Engineer: The target is an ESAT-6-like protein from Eubacteriales, possibly a single domain of it.

Target sequence: MAERITVTPEELRTSSSNFTTKSGQIREILSYLRTEVNNLEASWKGAAQSQFFVMYSEMESTLNQFPDVLDGISGQLTTVADTLEETDEALKTALQG

Starting binder: DDDDEKEIERRIAKLFAAVLQLIADVLDNDLVREVIESNGKLGGLFSALEEVPDIAKRNPDGDDEEFWRLMRELAKLS

Where is the site?

Analyst: It is a largely hydrophobic surface along the target's helices, running from Phe19 through Leu33, Phe52 and Met59 to Phe66, with Trp44 in a loop. All structures and binding effects here are computed predictions, not measurements.

Engineer: How do the replacements L15I, N29K, L42M and A75G affect binding?

Analyst: Predicted binding suffers, and the mutant has no reliable pose. Originally, binder Leu15 packs against target Tyr32, Leu33 and Glu36, and binder Leu42 against target Phe66 and Val69. Reshaping either could spoil the fit, but no single replacement can be blamed.

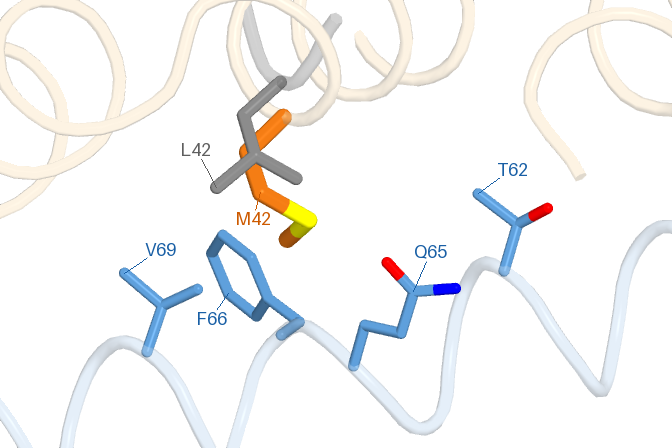
L42M near target Thr62, Gln65, Phe66 and Val69, with the old side chain gray, the new one orange and target residues blue. Each close-up shows one of several predicted models, with close polar atoms joined by dashes; the text follows the consensus of the predictions, so the two can differ.

Engineer: Where does E5Y with L31E land relative to the parent sequence, our best so far?

Analyst: Far above it in the predictions, and both are kept. Binder Glu5 only grazes the target's loop, whereas Tyr5 packs on its Trp44 and Ala48. Binder Glu31 turns a marginal leucine contact into hydrogen bonds with target Ser15 and Asn18, plus packing on Phe19. Binder Asn29 also gains a bond to Asn18. Either end of the interface could supply the gain.

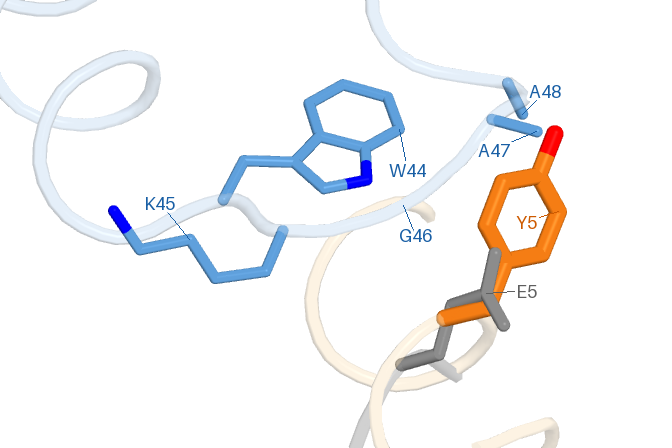
E5Y beside the target stretch from Trp44 to Ala48.

Engineer: Does E31K with K76R outperform the new parent sequence?

Analyst: No, it is predicted to do far worse, with no dependable placement. Binder Lys76 has no steady contact to lose, so suspicion falls on position 31, where lysine cannot accept hydrogen bonds as glutamate does.

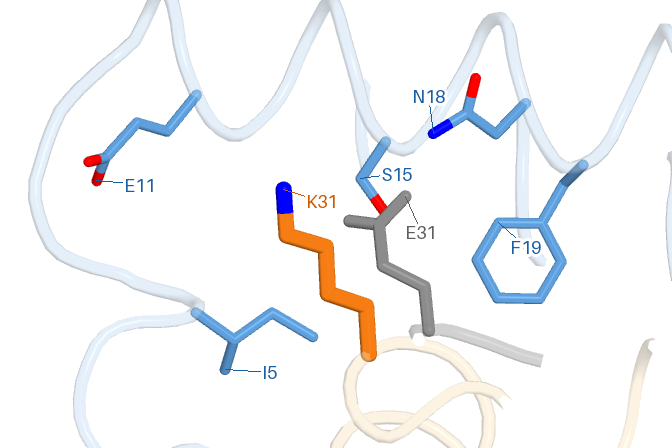
E31K near target Ser15, Asn18 and Phe19.

Engineer: What is the effect of L27Y with F46A?

Analyst: Predicted binding suffers badly. Binder Leu27 and Phe46 both pack on target Phe66, and neither replacement holds a steady contact. The binder shifts, and its Phe16 leaves target Phe52 and Tyr56. A new salt bridge from binder Arg11 to target Glu36 apparently cannot make up for the lost packing.

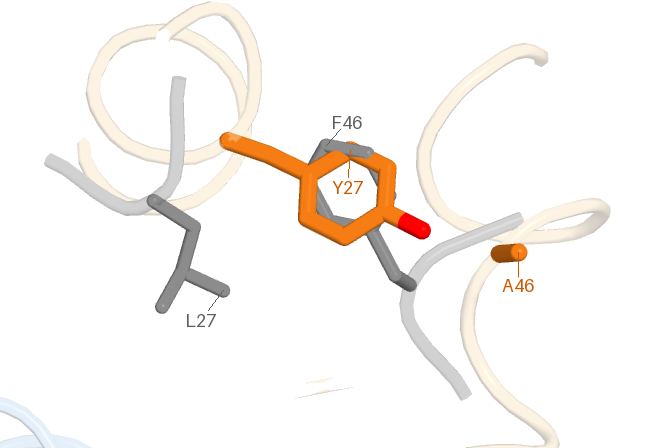
L27Y and F46A, with the old binder laid onto the new pose.

Engineer: Where does a mutant with L27F, E31P, F46Y and L74R land?

Analyst: Far below the parent sequence, as modelled, in a shifted pose. Binder Phe27 only brushes target Phe66, Tyr46 loses it, and Pro31 lacks glutamate's hydrogen bonds. Binder Arg74 gains target Met55, but the losses seem to outweigh that.

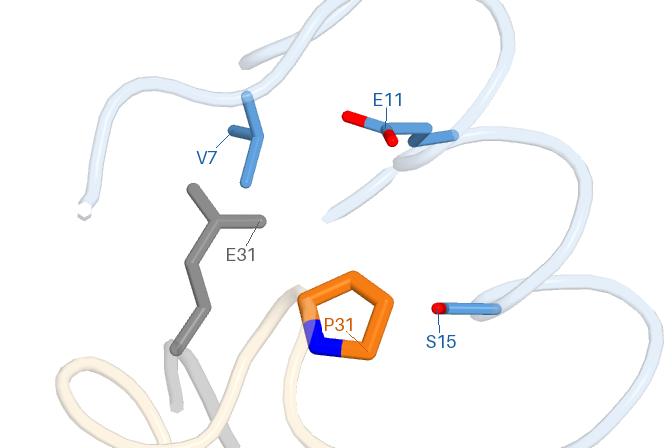
E31P near target Val7, Glu11 and Ser15, with the old binder laid onto the new pose.

Engineer: Does E31S with M71I beat the parent sequence?

Analyst: No, it is expected to bind far worse, and its pose is uncertain. Serine may be too short to bridge target Ser15 and Asn18. Branched isoleucine may also fit less well than flexible binder Met71 against target Met55 and Met59.

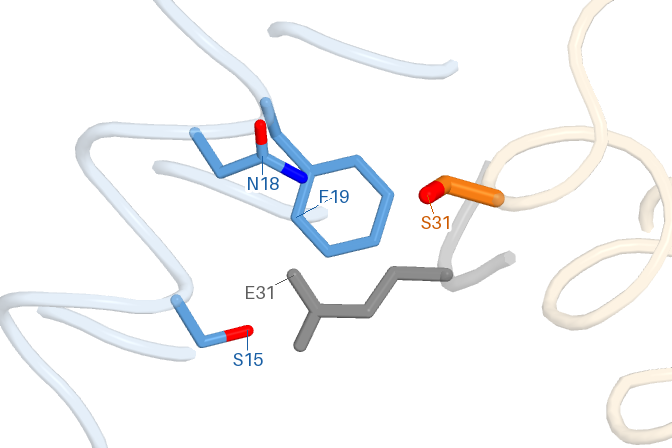
E31S near target Ser15, Asn18 and Phe19, with the mutant laid onto the parent's pose.

Engineer: What do L20K and L74Q do to binding?

Analyst: They weaken it sharply in the prediction, leaving no trustworthy pose. Binder Leu20 packs on target Leu63, while binder Leu74 makes little contact. Putting a charge into that hydrophobic contact is the likelier cost.

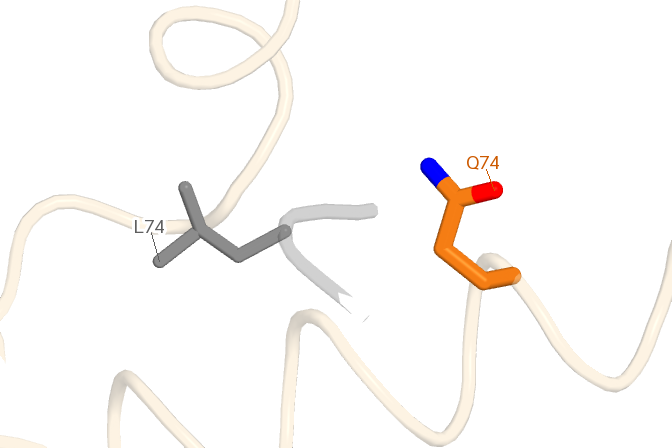
L74Q, with the mutant laid onto the parent's pose.

Engineer: Where does L22Y with L45S fall?

Analyst: Far below the parent sequence in predicted binding, with its position unresolved. Binder Leu22 rests on target Ile29, and binder Leu45 on target Thr62 and Phe66. The bulky ring or the polar serine could be responsible.

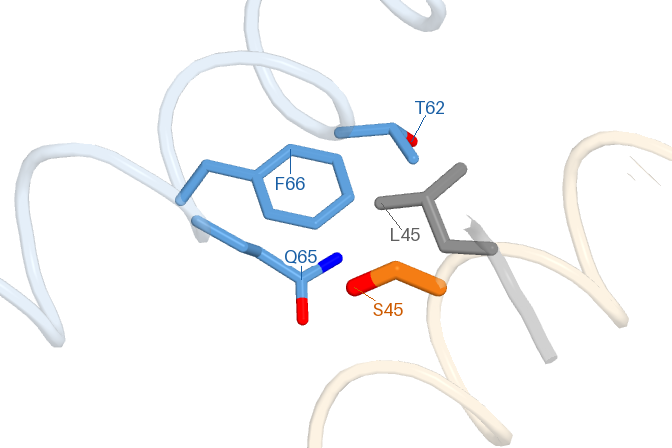
L45S near target Thr62, Gln65 and Phe66, with the mutant laid onto the parent's pose.

Engineer: Do I12Q, L15H, F46I and L74V together outperform the parent sequence?

Analyst: No, they are predicted to underperform heavily. Binder Gln12 keeps target Leu40 but loses Trp44 and Phe52, and binder His15 keeps only target Tyr32. Binder Ile46 scarcely reaches target Phe66, although Val74 gains target Thr62 and Leu63. The more polar side chains on the first helix probably cover this hydrophobic surface poorly.

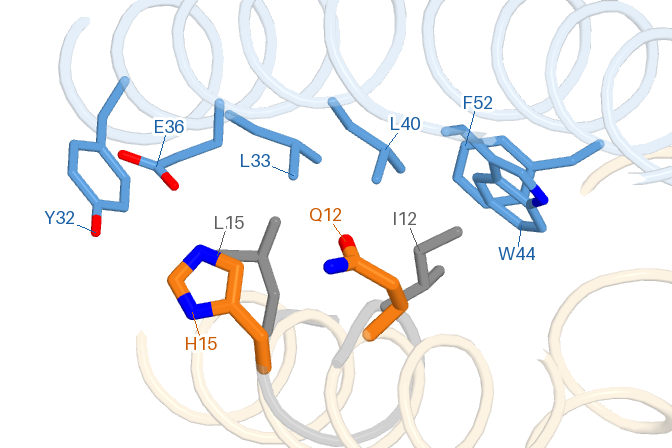
I12Q and L15H among target Tyr32, Leu33, Glu36, Leu40, Trp44 and Phe52.

Engineer: How would you describe the effect of V26L with V32W?

Analyst: Strongly unfavorable in the prediction, with no convincing pose. Binder Val26 fits against target Lys22, Gln25 and Ile26, and binder Val32 against target Phe19, Lys22 and Leu70. Both replacements add bulk, so crowding is plausible.

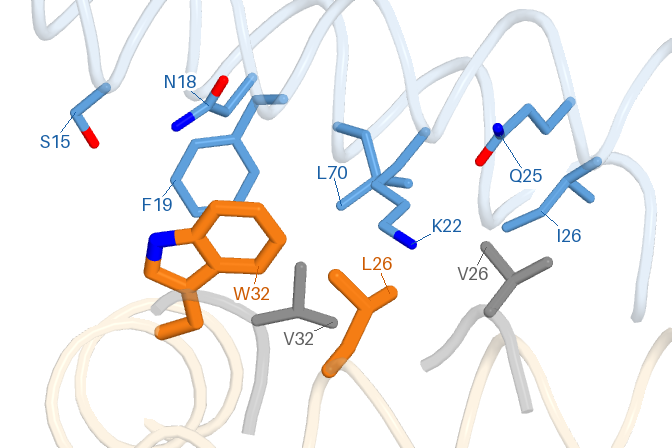
V32W and V26L near target Phe19, Lys22, Gln25, Ile26 and Leu70.

Engineer: Where do Y5F, I12Q, F16L and V26E put the binder?

Analyst: Far below the parent sequence, by prediction, and without a settled pose. Binder Phe16 normally spans target Leu33, Val37, Phe52, Tyr56 and Met59, which leucine may not cover. Binder positions 12 and 26 also turn polar, so the cause is unclear.

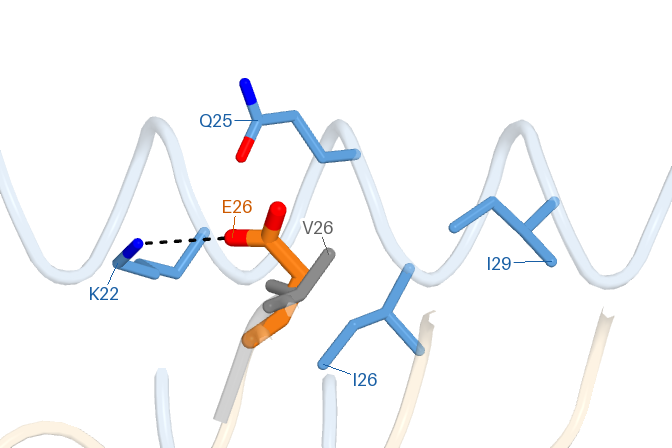
V26E beside target Lys22, Gln25, Ile26 and Ile29.

Engineer: Is F16Y with S78N better than the parent sequence?

Analyst: No, its computed binding is far worse, and no pose is credible. Tyrosine would bring a hydroxyl into the mostly nonpolar pocket around binder Phe16. That seems costlier than changing terminal Ser78, which touches target Thr62, though neither is tested alone.

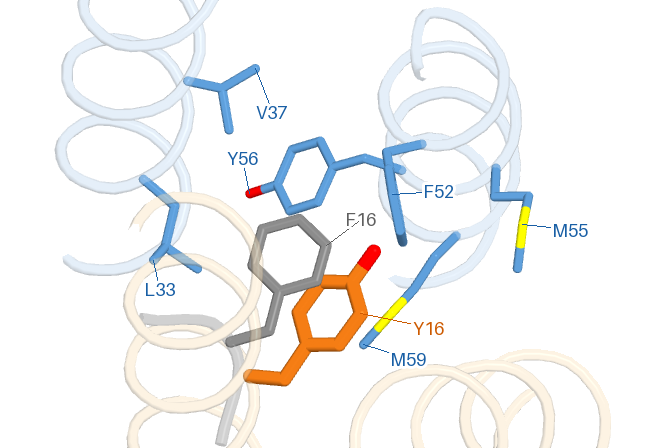
F16Y among target Leu33, Val37, Phe52, Met55, Tyr56 and Met59.

Engineer: What effect do R11M, F16M, E31V and L42W have?

Analyst: Predicted binding drops steeply, and the binder cannot be placed with confidence. It gives up the ring at 16 and the hydrogen-bonding group at 31, and adds bulk at 42, beside target Gln65, Phe66 and Val69. Any of these could matter.

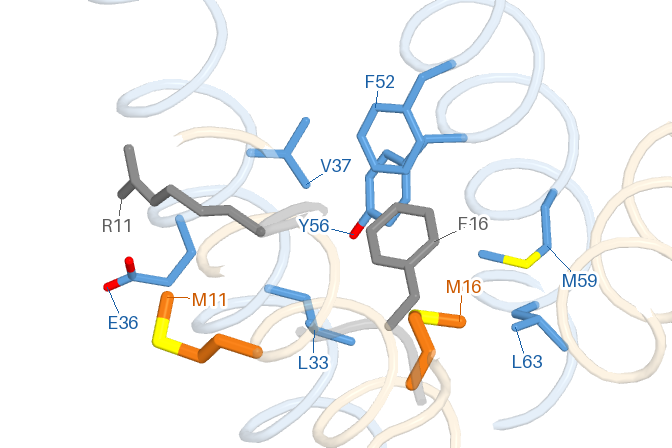
F16M and R11M near target Leu33, Glu36, Phe52, Tyr56 and Met59.

Engineer: Where does L22R with L45V land?

Analyst: Above the parent sequence in the predictions, so both carry forward. Binder Arg22 still packs on target Ile29, presumably through its aliphatic stem, and binder Val45 keeps target Thr62 and Phe66. Binder Leu49 gains target Leu63 while Ile12 loses target Leu40. These small changes don't clearly explain the improvement.

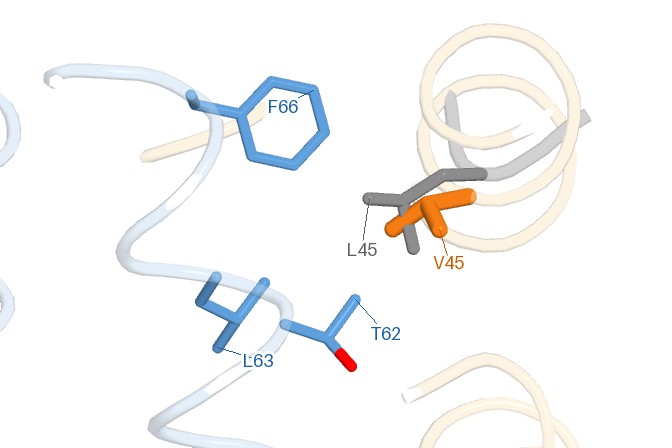
L45V beside target Thr62, Leu63 and Phe66.

Engineer: Does A18E with V45A outperform that?

Analyst: No, they are predicted to perform alike, so the parent sequence stays. Binder Glu18 hydrogen-bonds to target Tyr32, where alanine had no steady contact. Binder Ala45 keeps target Phe66 but loses Thr62, which gains a backbone hydrogen bond with binder Leu74. Gains and losses may cancel.

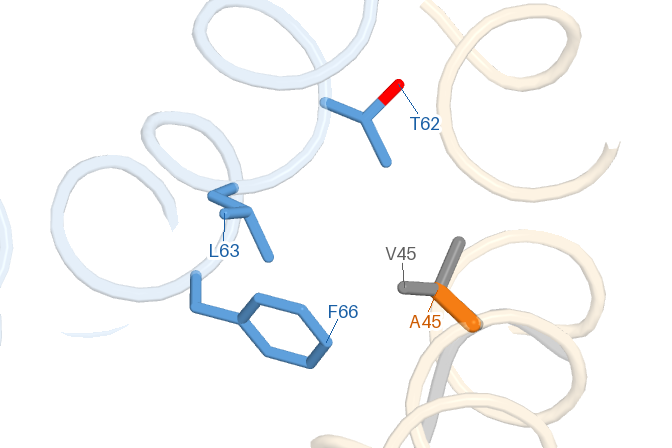
V45A near target Thr62, Leu63 and Phe66.

Engineer: How does binding respond to N29K, E31Q, V32Y and L49I?

Analyst: It is predicted to suffer. Binder Lys29 and Gln31 hold no steady contact, so the hydrogen bonds to target Ser15 and Asn18 disappear. Binder Tyr32 loses target Leu70, and binder Ile49 loses target Leu63. Even glutamine fails to preserve glutamate's bonds, though neighboring replacements may contribute.

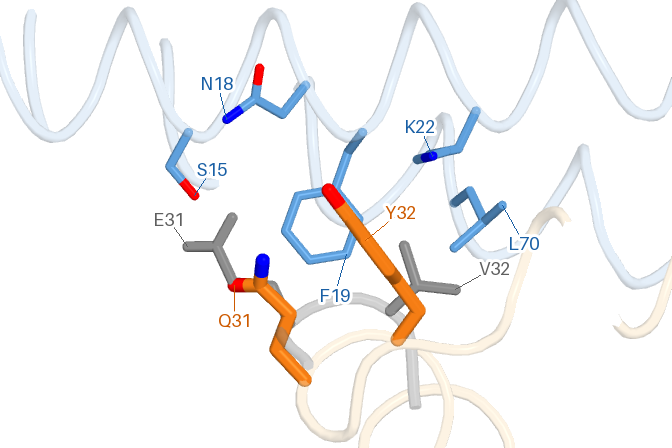
V32Y and E31Q near target Ser15, Asn18, Phe19, Lys22 and Leu70.

Engineer: Where does a mutant with D4E, Y5D, L20F and V45A stand?

Analyst: Above the parent sequence, as predicted, and all four are kept. Binder Phe20 reaches target Met59 as well as Leu63, and Ala45 retains target Phe66, with the bond between binder Leu74 and target Thr62 appearing again. Binder Glu4 and Asp5 only skim the target, but Tyr5's contact had already faded. The larger ring at 20 is a plausible, unproven source of the gain.

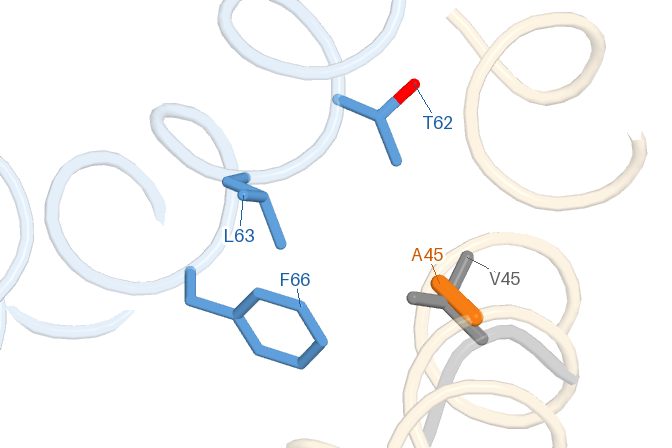
V45A alongside target Thr62, Leu63 and Phe66.

Engineer: Does I8H with I36V outperform this parent sequence?

Analyst: No, predicted binding is about equal, and neither is kept. Binder His8 stays on target Trp44 and adds a hydrogen bond to Ser43, while binder Val36 still packs on target Phe66. The extra bond brings no evident benefit.

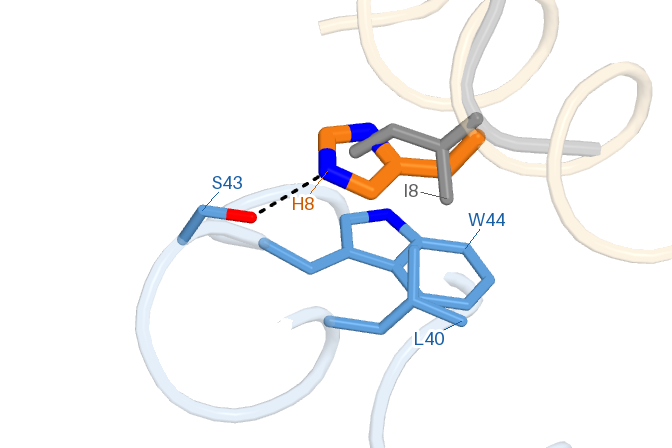
I8H near target Leu40, Ser43 and Trp44.

Engineer: Which design is best overall?

Analyst: The one differing from the start by D4E, E5D, L20F, L22R, L31E and L45A. It is predicted to bind far better, with a confidently modelled interface.

Final binder: DDDEDKEIERRIAKLFAAVFQRIADVLDNDEVREVIESNGKLGGAFSALEEVPDIAKRNPDGDDEEFWRLMRELAKLS

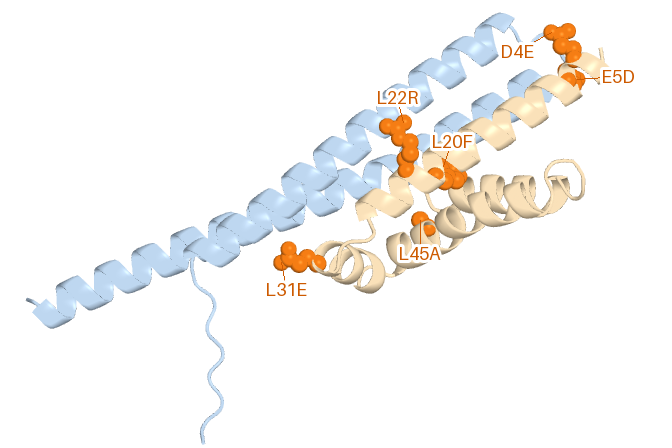
The final complex, with the target pale blue, the binder pale orange and side chains that differ from the start as orange spheres.

Engineer: What does this target want from a binder?

Analyst: The predictions favor a hydrophobic first helix, with Ile12 against target Trp44 and Phe52, Leu15 against target Leu33, Phe16 in the pocket formed by target Leu33, Phe52 and Tyr56, and Phe20 over target Met59 and Leu63. They favor binder Leu27, Leu42 and Phe46 around target Phe66, and compact valines at 26 and 32. At the polar edge, they favor binder Glu31 and Asn29 bonding to target Asn18, with Glu31 also reaching Ser15. Binder position 45 can be small and nonpolar, and 5 needs no ring.

Since replacements always come in groups, individual lessons remain inferences. The predictions argue against replacing binder Phe16 or Glu31, putting polar side chains at 12, 15 or 20, and adding bulk at 26, 27 or 32.